User: Which surface of FlgN from Christensenella hongkongensis does this 77-residue minibinder cover?

Target: MVERLVGALDQLSALYEKMLELSTRKNECIVKSDVQAVGDIVKEEWLLLSEIGKAEEERARVVCEIDAGVVAGTENITVQNVIDAAQGEEKKRLSAVVDRLKALIDMQKKLNAESRALIELQLQYVDFMINTFLKEPQVSNIYGNSGIVEETETEHKGIIDNQV

Starting binder: DEDEDDDDDEEEEAKLAKIAIIKELADLARRMLELSDDDDDDDYYDSIFGGGKSPFLGPIQLQLLAAEILQFIMMLL

This is the structural model for those sequences.
């Protein structure tokens, strides 16, 4: 059944390659503030995550079938355990596919960190827009993630004087 | 003139309500991003592909939700 495991890992790799492409385009669109494009890409990423989830379940099921002879039922066999037990060409192919998948996952993790940073920057911009739009002390009290800046030190603006 | 006072108060109240909604959405998005970051310290993918699902997928899902919330905020602005 190692051939089925290699096939499942190859499918995962192909899906992660697609995910990397989508996430890269998403980050570019976030930087450009192309709200429509980001939304469209996020929908594609959701669909691809569903496919990745199914492929992960298939991989796990194949590993469990390889280990089906274990009586204890406390088995937590991993793909690495299957590699360690394999020999010859099967070990070589399985190791190569696993190494490729590990590299793709590592690249996706870095890309996710980039996406998080970009979204955090956009949320900071949102905070700046809100604080600039409101000039009352209570704005700083409402959402004071306030290690650094107090909106209360900005003057009470003419809004109070002019509107009353 | 009472009509002018009513317009100013109503517009200011609507503005504050919109800002409050945006702040709640931004806080929600931040919480999702914070939760997605915690999985960076996971066991390296269950010591090489153990278990039934990658612990990595949950963090991606949280990040995508945060991106959708941000998109909605940008539409409100």
């Amino acid at each position: 059944m190692v051939e089925r495991l290699v096939g499942a890992l190859d499918q995962l790799s192909a899906l992660y390659e697609k995910m990397l492409e989508l996430s890269t385009r998403k980050n570019e669109c976030i930087v450009k503030s192309d709200v429509q494009a980001v939304g469209d890409i996020v929908k594609e990423e959701w669909l691809l995550l569903s496919e990745i989830g199914k492929a992960e379940e298939e991989r796990a099921r194949v590993v469990c079938e390889i280990d089906a002879g274990v009586v204890a039922g406390t088995e937590n066999i991993t793909v690495q355990n299957v590699i360690d037990a394999a020999q010859g060409e099967e070990k070589k192919r399985l190791s190569a596919v696993v190494d490729r998948l590990k590299a793709l996952i590592d690249m996706q993790k870095k890309l996710n960190a980039e996406s998080r940073a970009l979204i955090e920057l956009q949320l900071q911009y949102v905070d700046f827009m809100i604080n600039t739009f409101l000039k009352e002390p209570q704005v700083s009290n409402i959402y004071g993630n306030s290690g650094i800046v107090e909106e209360t030190e900005t003057e009470h603006k003419g809004i109070i004087d002019n509107q009353v | 003139d009472e009509d002018e006072d009513d317009d100013d108060d109503e517009e200011e109240e609507a503005k504050l309500a919109k800002i409050a909604i945006i702040k709640e959405l931004a806080d929600l998005a931040r919480r999702m991003l914070e939760l997605s970051d915690d999985d960076d310290d996971d066991d390296y993918y269950d010591s090489i592909f153990g278990g039934g699902k990658s612990p990595f997928l949950g963090p991606i899902q949280l990040q995508l939700l945060a991106a959708e919330i941000l998109q909605f905020i940008m539409m409100l602005l």

Reply: It covers a largely helical surface. The binder's first helix follows target residues R116 to L134, its loop reaches target K102 and I105, and its second helix lies against target V35, W46, L49 and I119. All structures and binding outcomes here are computed, with nothing measured.

User: The first design is D27→E/F56→L/L64→E/L70→W. Binder D27 has no steady contact, F56 touches target Y16 and I105, L64 meets target E45 and W46, and L70 meets target I119 and L123. Is predicted binding stronger or weaker?

Reply: Neither; it is about equal, so the start remains the current lead. Binder L56 keeps the same partners, E64 sits near the like charge of target E45, and W70 reaches target V35 and V38. Gains and penalties may cancel.

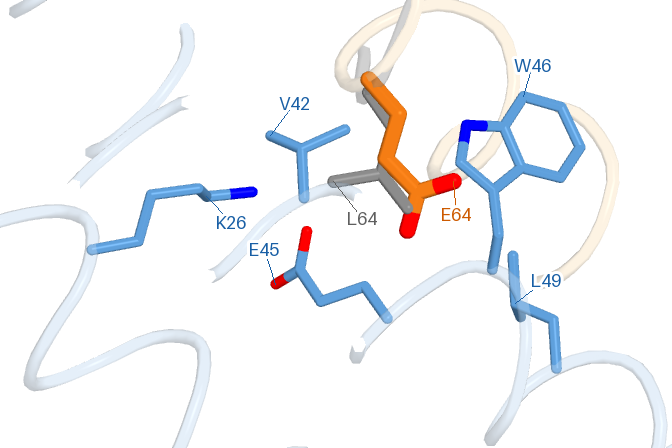
L64→E is shown near target E45 and W46, with the old side chain gray, the new one orange and target residues blue. In every panel, a dashed line is a polar contact in that particular model; only those that persist from model to model count as bonds in the text.

User: Binder E13 has no steady partner, and M74 touches target V35. What is the net effect of E13→A/M74→L?

Reply: No net effect is predicted. Leucine still meets target V35, suggesting that either hydrophobic side chain serves.

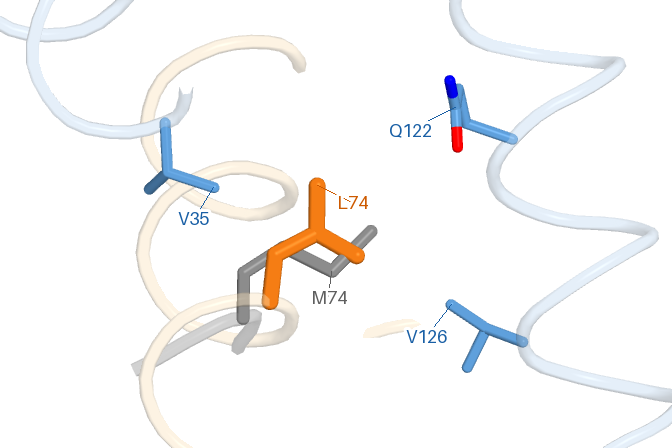
M74→L is shown with target V35, Q122 and V126.

User: Binder L16 grazes target L134, D37 pairs with target R116, F49 touches target V98 and K102, and L70 meets target I119. How does L16→I/D37→S/F49→I/L70→V alter the interaction?

Reply: The modelled interaction is essentially as strong. Binder S37 loses the salt bridge, V70 keeps leucine's partners, and I49 forms a backbone hydrogen bond with target V79, which may compensate.

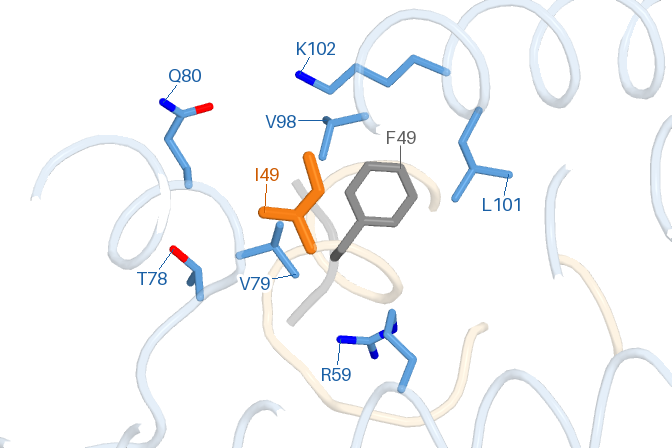
F49→I is shown with target V79, Q80, V98 and K102.

User: Binder K23 rests on target I130, D37 on R116, F56 on I105 and L64 on W46. Does K23→I/D37→F/F56→W/L64→R improve on the current lead?

Reply: No, predicted binding declines sharply. The binder has no reliable placement, so contacts cannot explain the loss or single out a substitution.

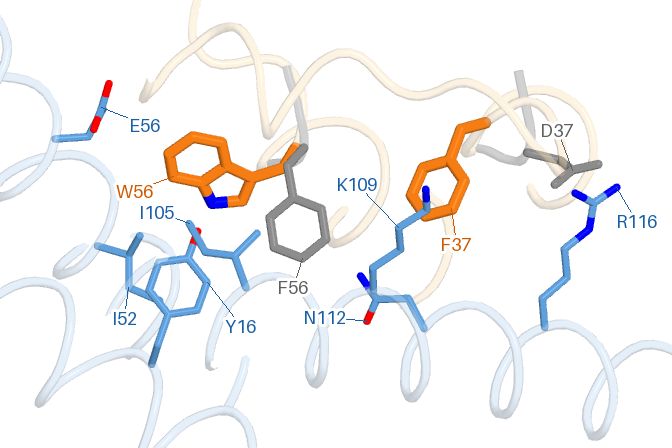
F56→W and D37→F are shown with target Y16, I105, K109 and R116.

User: Say we make L16→M/K23→G/K53→F/L64→Y. Binder L16 and K53 skim target L134 and E56, while K23 and L64 contact target I130 and W46. Gain, loss or no real change?

Reply: A large predicted loss, again with the binder's position uncertain. Glycine might loosen the first helix, or tyrosine fit poorly, but neither is tested alone.

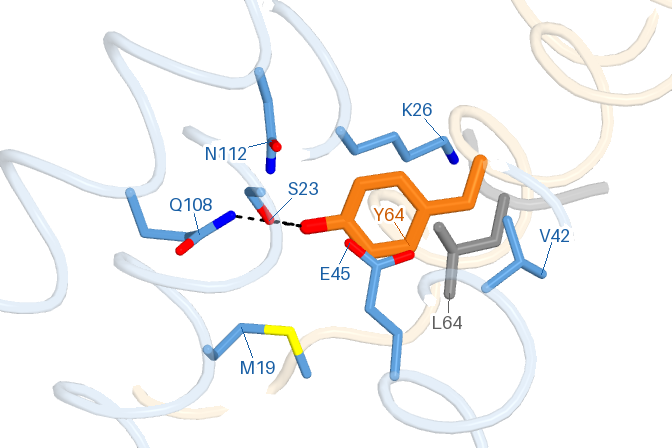
L64→Y is shown with target M19, K26, V42 and E45.

User: Binder K23, A29 and Y44 touch target I130, L123 and K102 respectively, and Q71 hydrogen-bonds to target V35's backbone. Is binding stronger or weaker with K23→Y/A29→Y/Y44→E/Q71→T?

Reply: Much weaker in the prediction. Binder Y23 gains a hydrogen bond to target D127, but E44 disengages, T71 loses the backbone bond, and R30 leaves target L123. The bulky Y29, also against L123, may crowd its neighbour.

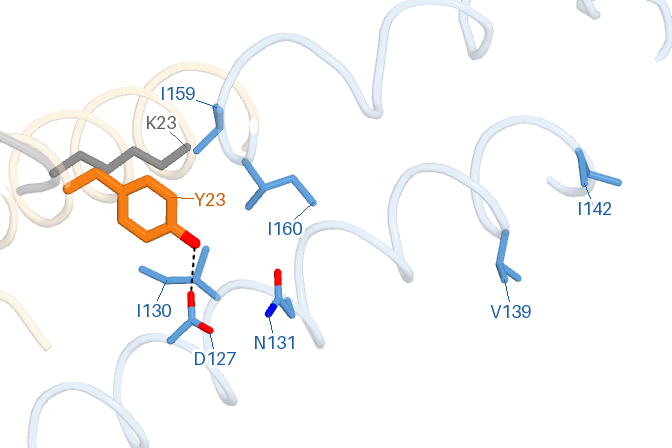
K23→Y is shown with target D127, I130 and N131.

User: Binder E12 has no steady contact, while R30 forms a salt bridge with target D127 and bonds to target L123's backbone. What is the net effect of E12→A/R30→P?

Reply: A net loss in computed binding. Proline still touches target L123 but makes neither polar interaction, and it probably also strains the helix.

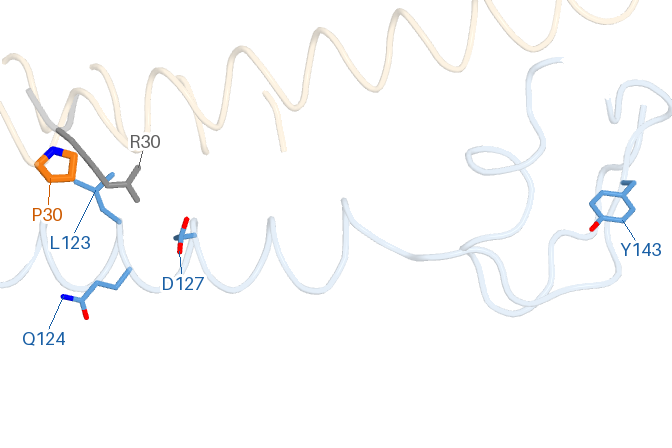
R30→P is shown with target L123, Q124 and D127.

User: Binder F56 lies against target Y16, I105, Q108 and K109, and L64 against target V42, E45, W46 and L49. How does F56→Y/L64→F alter the interaction?

Reply: Its predicted strength hardly moves. Binder Y56 trades target Y16 and I105 for a hydrogen bond to Q108's backbone, and F64 trades target V42 for M19. Binder position 64 apparently has room for a ring.

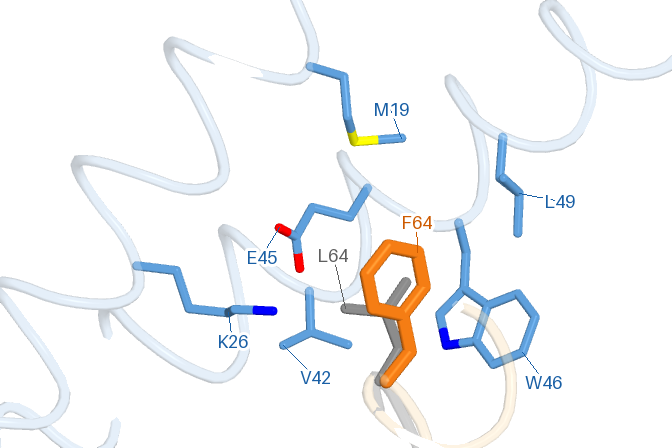
L64→F is shown with target M19, E45, W46 and L49.

User: Binder S36 grazes target R116, Y44 touches target K102, Q63 hydrogen-bonds to target K26 and N112, and L64 adjoins target E45. Does S36→A/Y44→D/Q63→N/L64→T improve binding?

Reply: Yes, predicted binding improves, and this becomes the current lead. Binder T64 hydrogen-bonds to target E45 while still touching W46 and L49. Binder N63 bonds to both the backbone and side chain of target N112, and D44 has no steady partner. Threonine's hydroxyl and methyl may suit this partly polar patch, though no substitution is isolated.

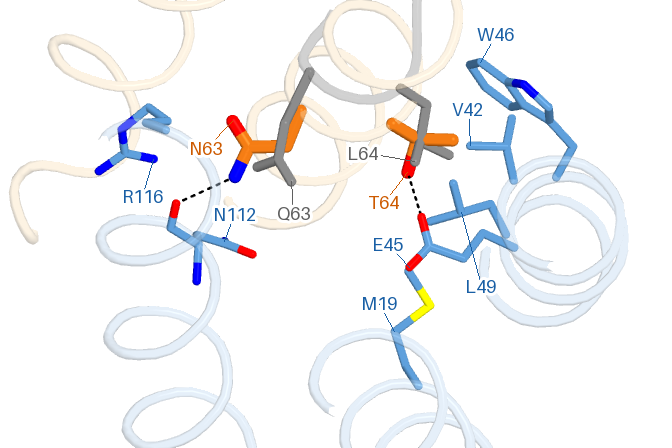
Q63→N and L64→T are shown with target E45, W46, L49 and N112.

User: Say we add I19→L/A66→R. In this lead, binder I19 touches target L134 and K135, and A66 brushes target I119. Gain, loss or no real change?

Reply: A large loss is predicted. Binder L19 keeps target L134, but R66 presses against target R116, and N63 loses its bond to target N112's backbone. Repulsion between the arginines is a plausible cause.

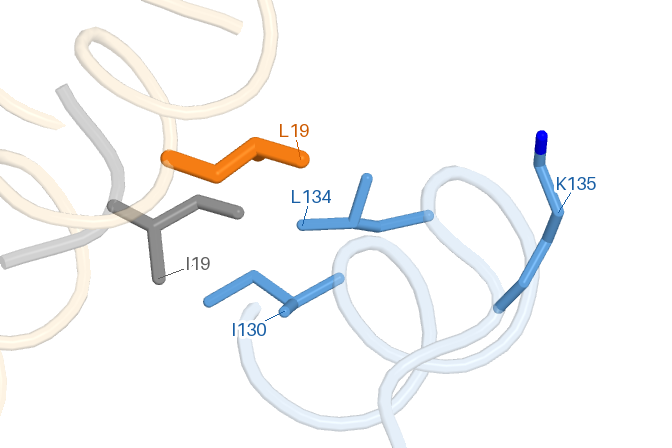
I19→L is shown with target I130, L134 and K135.

User: Binder R30 pairs with target E120 and D127, D40 pairs with target R116, and Q61 and L65 touch target W46. Stronger or weaker with R30→Y/D40→P/Q61→W/L65→Y?

Reply: Neither, by prediction. Those salt bridges go, but binder Y30 hydrogen-bonds to target D127, and W61 and Y65 lie against target W46. The larger rings may offset the lost charge pairs.

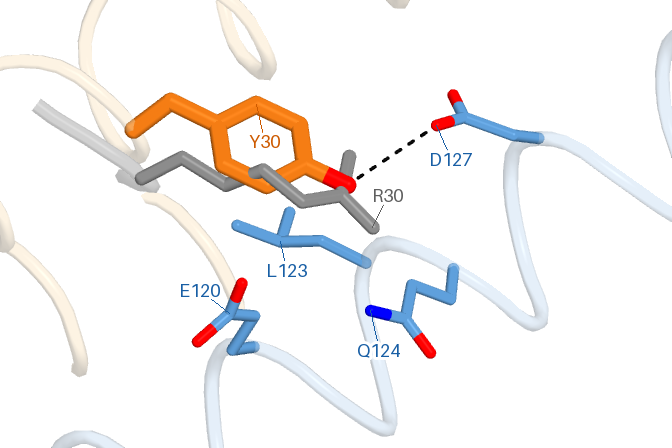
R30→Y is shown with target E120, L123 and D127.

User: Binder L16 now touches target P137, and I19 meets target L134 and K135. What is the net effect of L16→F/I19→V?

Reply: No net effect is expected. Binder F16 finds no steady partner, while V19 contacts target I130 and L134, so a smaller hydrophobic residue seems sufficient there.

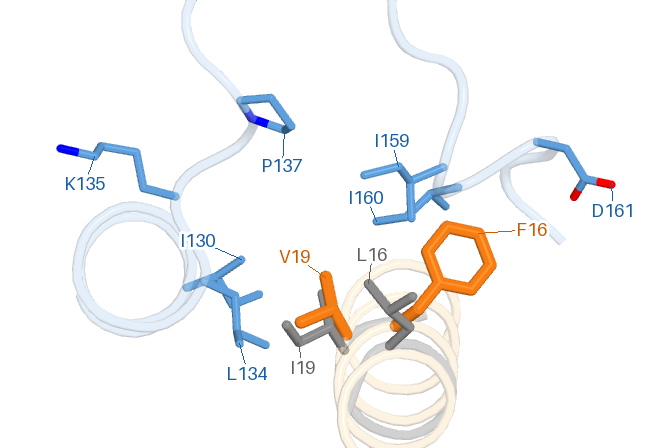
I19→V and L16→F are shown with target I130, L134 and P137.

User: Binder D40 touches target K109 and pairs with R116, while binder F49 nestles among target L9, V79, L101 and K102. How does D40→E/F49→N alter the interaction?

Reply: The modelled interaction is enhanced, making this the current lead. Binder E40 keeps the salt bridge and adds a hydrogen bond to target N112. Binder N49 bonds to target N76 instead, and the backbones of D41 and D43 engage target K109. Glutamate's longer reach and a rearranged loop may both contribute.

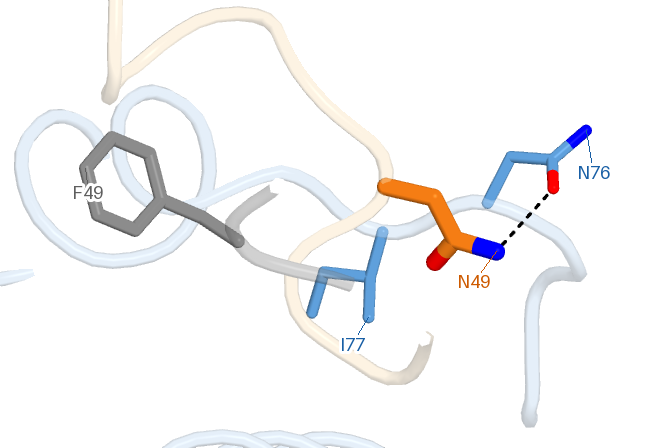
F49→N is shown with target N76 and I77, the old binder laid onto the new pose.

User: Binder E40 holds target K109, N112 and R116, while binder A26, A66 and L77 only skim target L123, I119 and V126. Does A26→G/E40→K/A66→S/L77→M improve binding?

Reply: No, predicted binding declines. Binder M77 reaches target V126 and M129, but K40 loses all steady contact. Lysine probably suits that positive patch poorly, and glycine may also weaken the helix.

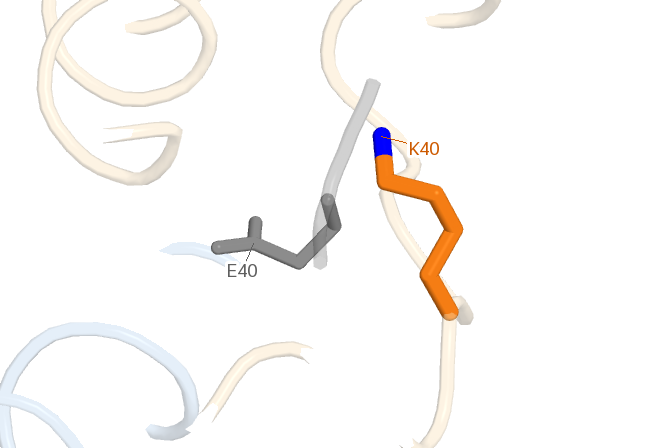
E40→K is shown with the old binder laid onto the new pose and no target residue close enough to draw.

User: Say we make K23→Q/D42→E/L57→Y/Q61→I. Binder K23 touches target I130, D42 grazes target K109, L57 meets target L49 and I52, and Q61 meets target W46 and L49. Gain, loss or no real change?

Reply: A predicted loss. Binder Y57 leaves target L49 and extends toward G53 and E56, while the other three keep their partners. Tyrosine may fit less well than leucine, though loop contacts also shift.

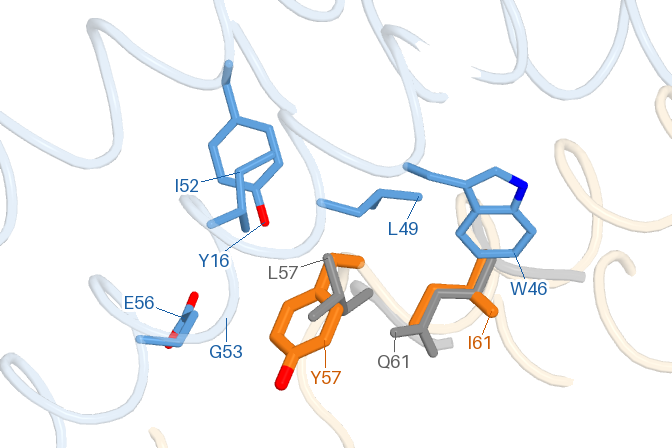
L57→Y and Q61→I are shown with target W46, L49, I52 and E56.

User: Binder L16 now lacks a steady contact, and L33 lies against target R116, I119 and E120. Stronger or weaker with L16→M/L33→M?

Reply: About equal in the prediction. Binder M16 stays unengaged and M33 keeps the same partners, consistent with methionine's similar size and hydrophobicity.

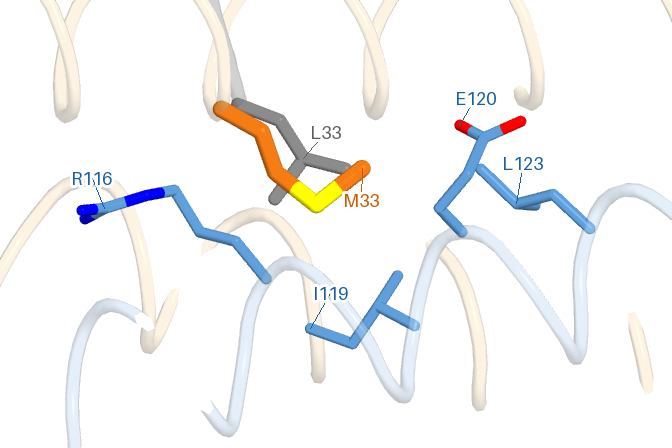
L33→M is shown with target R116, I119 and E120.

User: Binder L33, D44 and L65 touch target I119, K102 and W46 respectively. Binder Y45 contacts target L9, L101 and I105 and hydrogen-bonds to E56 and R59. What is the net effect of L33→M/D44→N/Y45→D/L65→M?

Reply: A net loss in computed binding. Both methionines stay in contact, but binder N44 and D45 disengage. Since L33→M is tolerated in the previous design, losing tyrosine's ring and hydroxyl is a likelier cause, though it is not isolated.

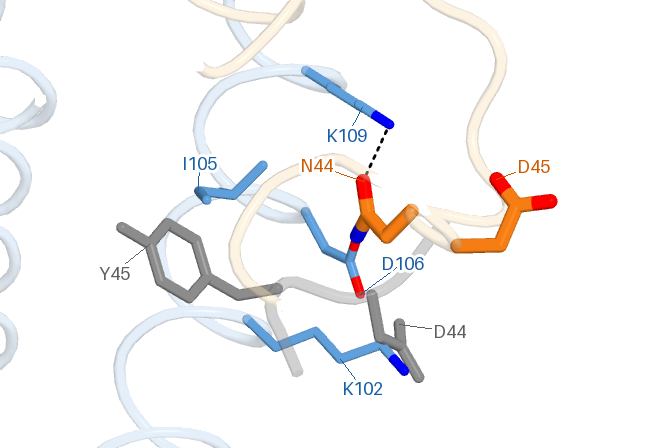
Y45→D and D44→N are shown with target K102, I105 and D106, the old binder laid onto the new pose.

User: Which design is best overall?

Reply: The current lead, carrying S36→A/D40→E/Y44→D/F49→N/Q63→N/L64→T, which is predicted to bind far better than the start.

Final binder: DEDEDDDDDEEEEAKLAKIAIIKELADLARRMLELADDDEDDDDYDSINGGGKSPFLGPIQLNTLAAEILQFIMMLL

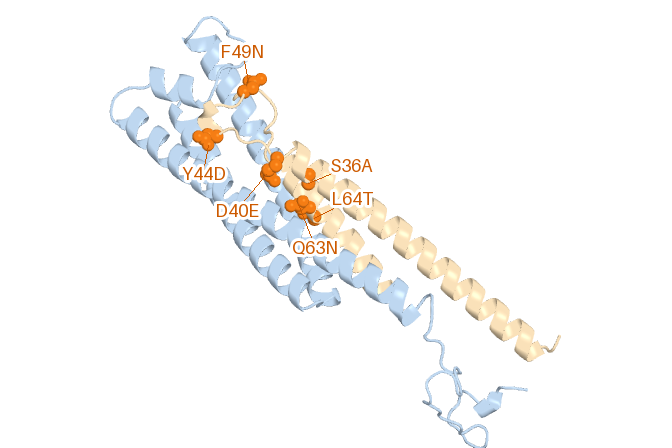
The final complex is shown with the target pale blue, the binder pale orange and side chains that differ from the start as orange spheres.

User: What does this target want from a binder?

Reply: The predictions favor hydrophobic contact along both helices, with well-placed polar partners. Binder I19, I22 and L33 cover target L134, I130 and I119, while binder L57, I60, L65, L70 and M74 cover target I52, L49, W46, I119 and V35. Similar hydrophobic side chains appear tolerated at binder positions 33, 70 and 74.

They also favor a hydrogen-bond donor at binder position 30 for target D127, glutamate at 40 for target N112 and R116, and tyrosine at 45 to span hydrophobic and charged neighbours. Small polar residues at binder positions 49, 63 and 64 bond to target N76, N112 and E45.

They argue against positive charge at binder positions 40 and 66 near target R116, proline or glycine within the first helix, bulky rings at 29 and 57, and removing the ring at 45. Because the substitutions come in groups, each of these preferences remains an inference.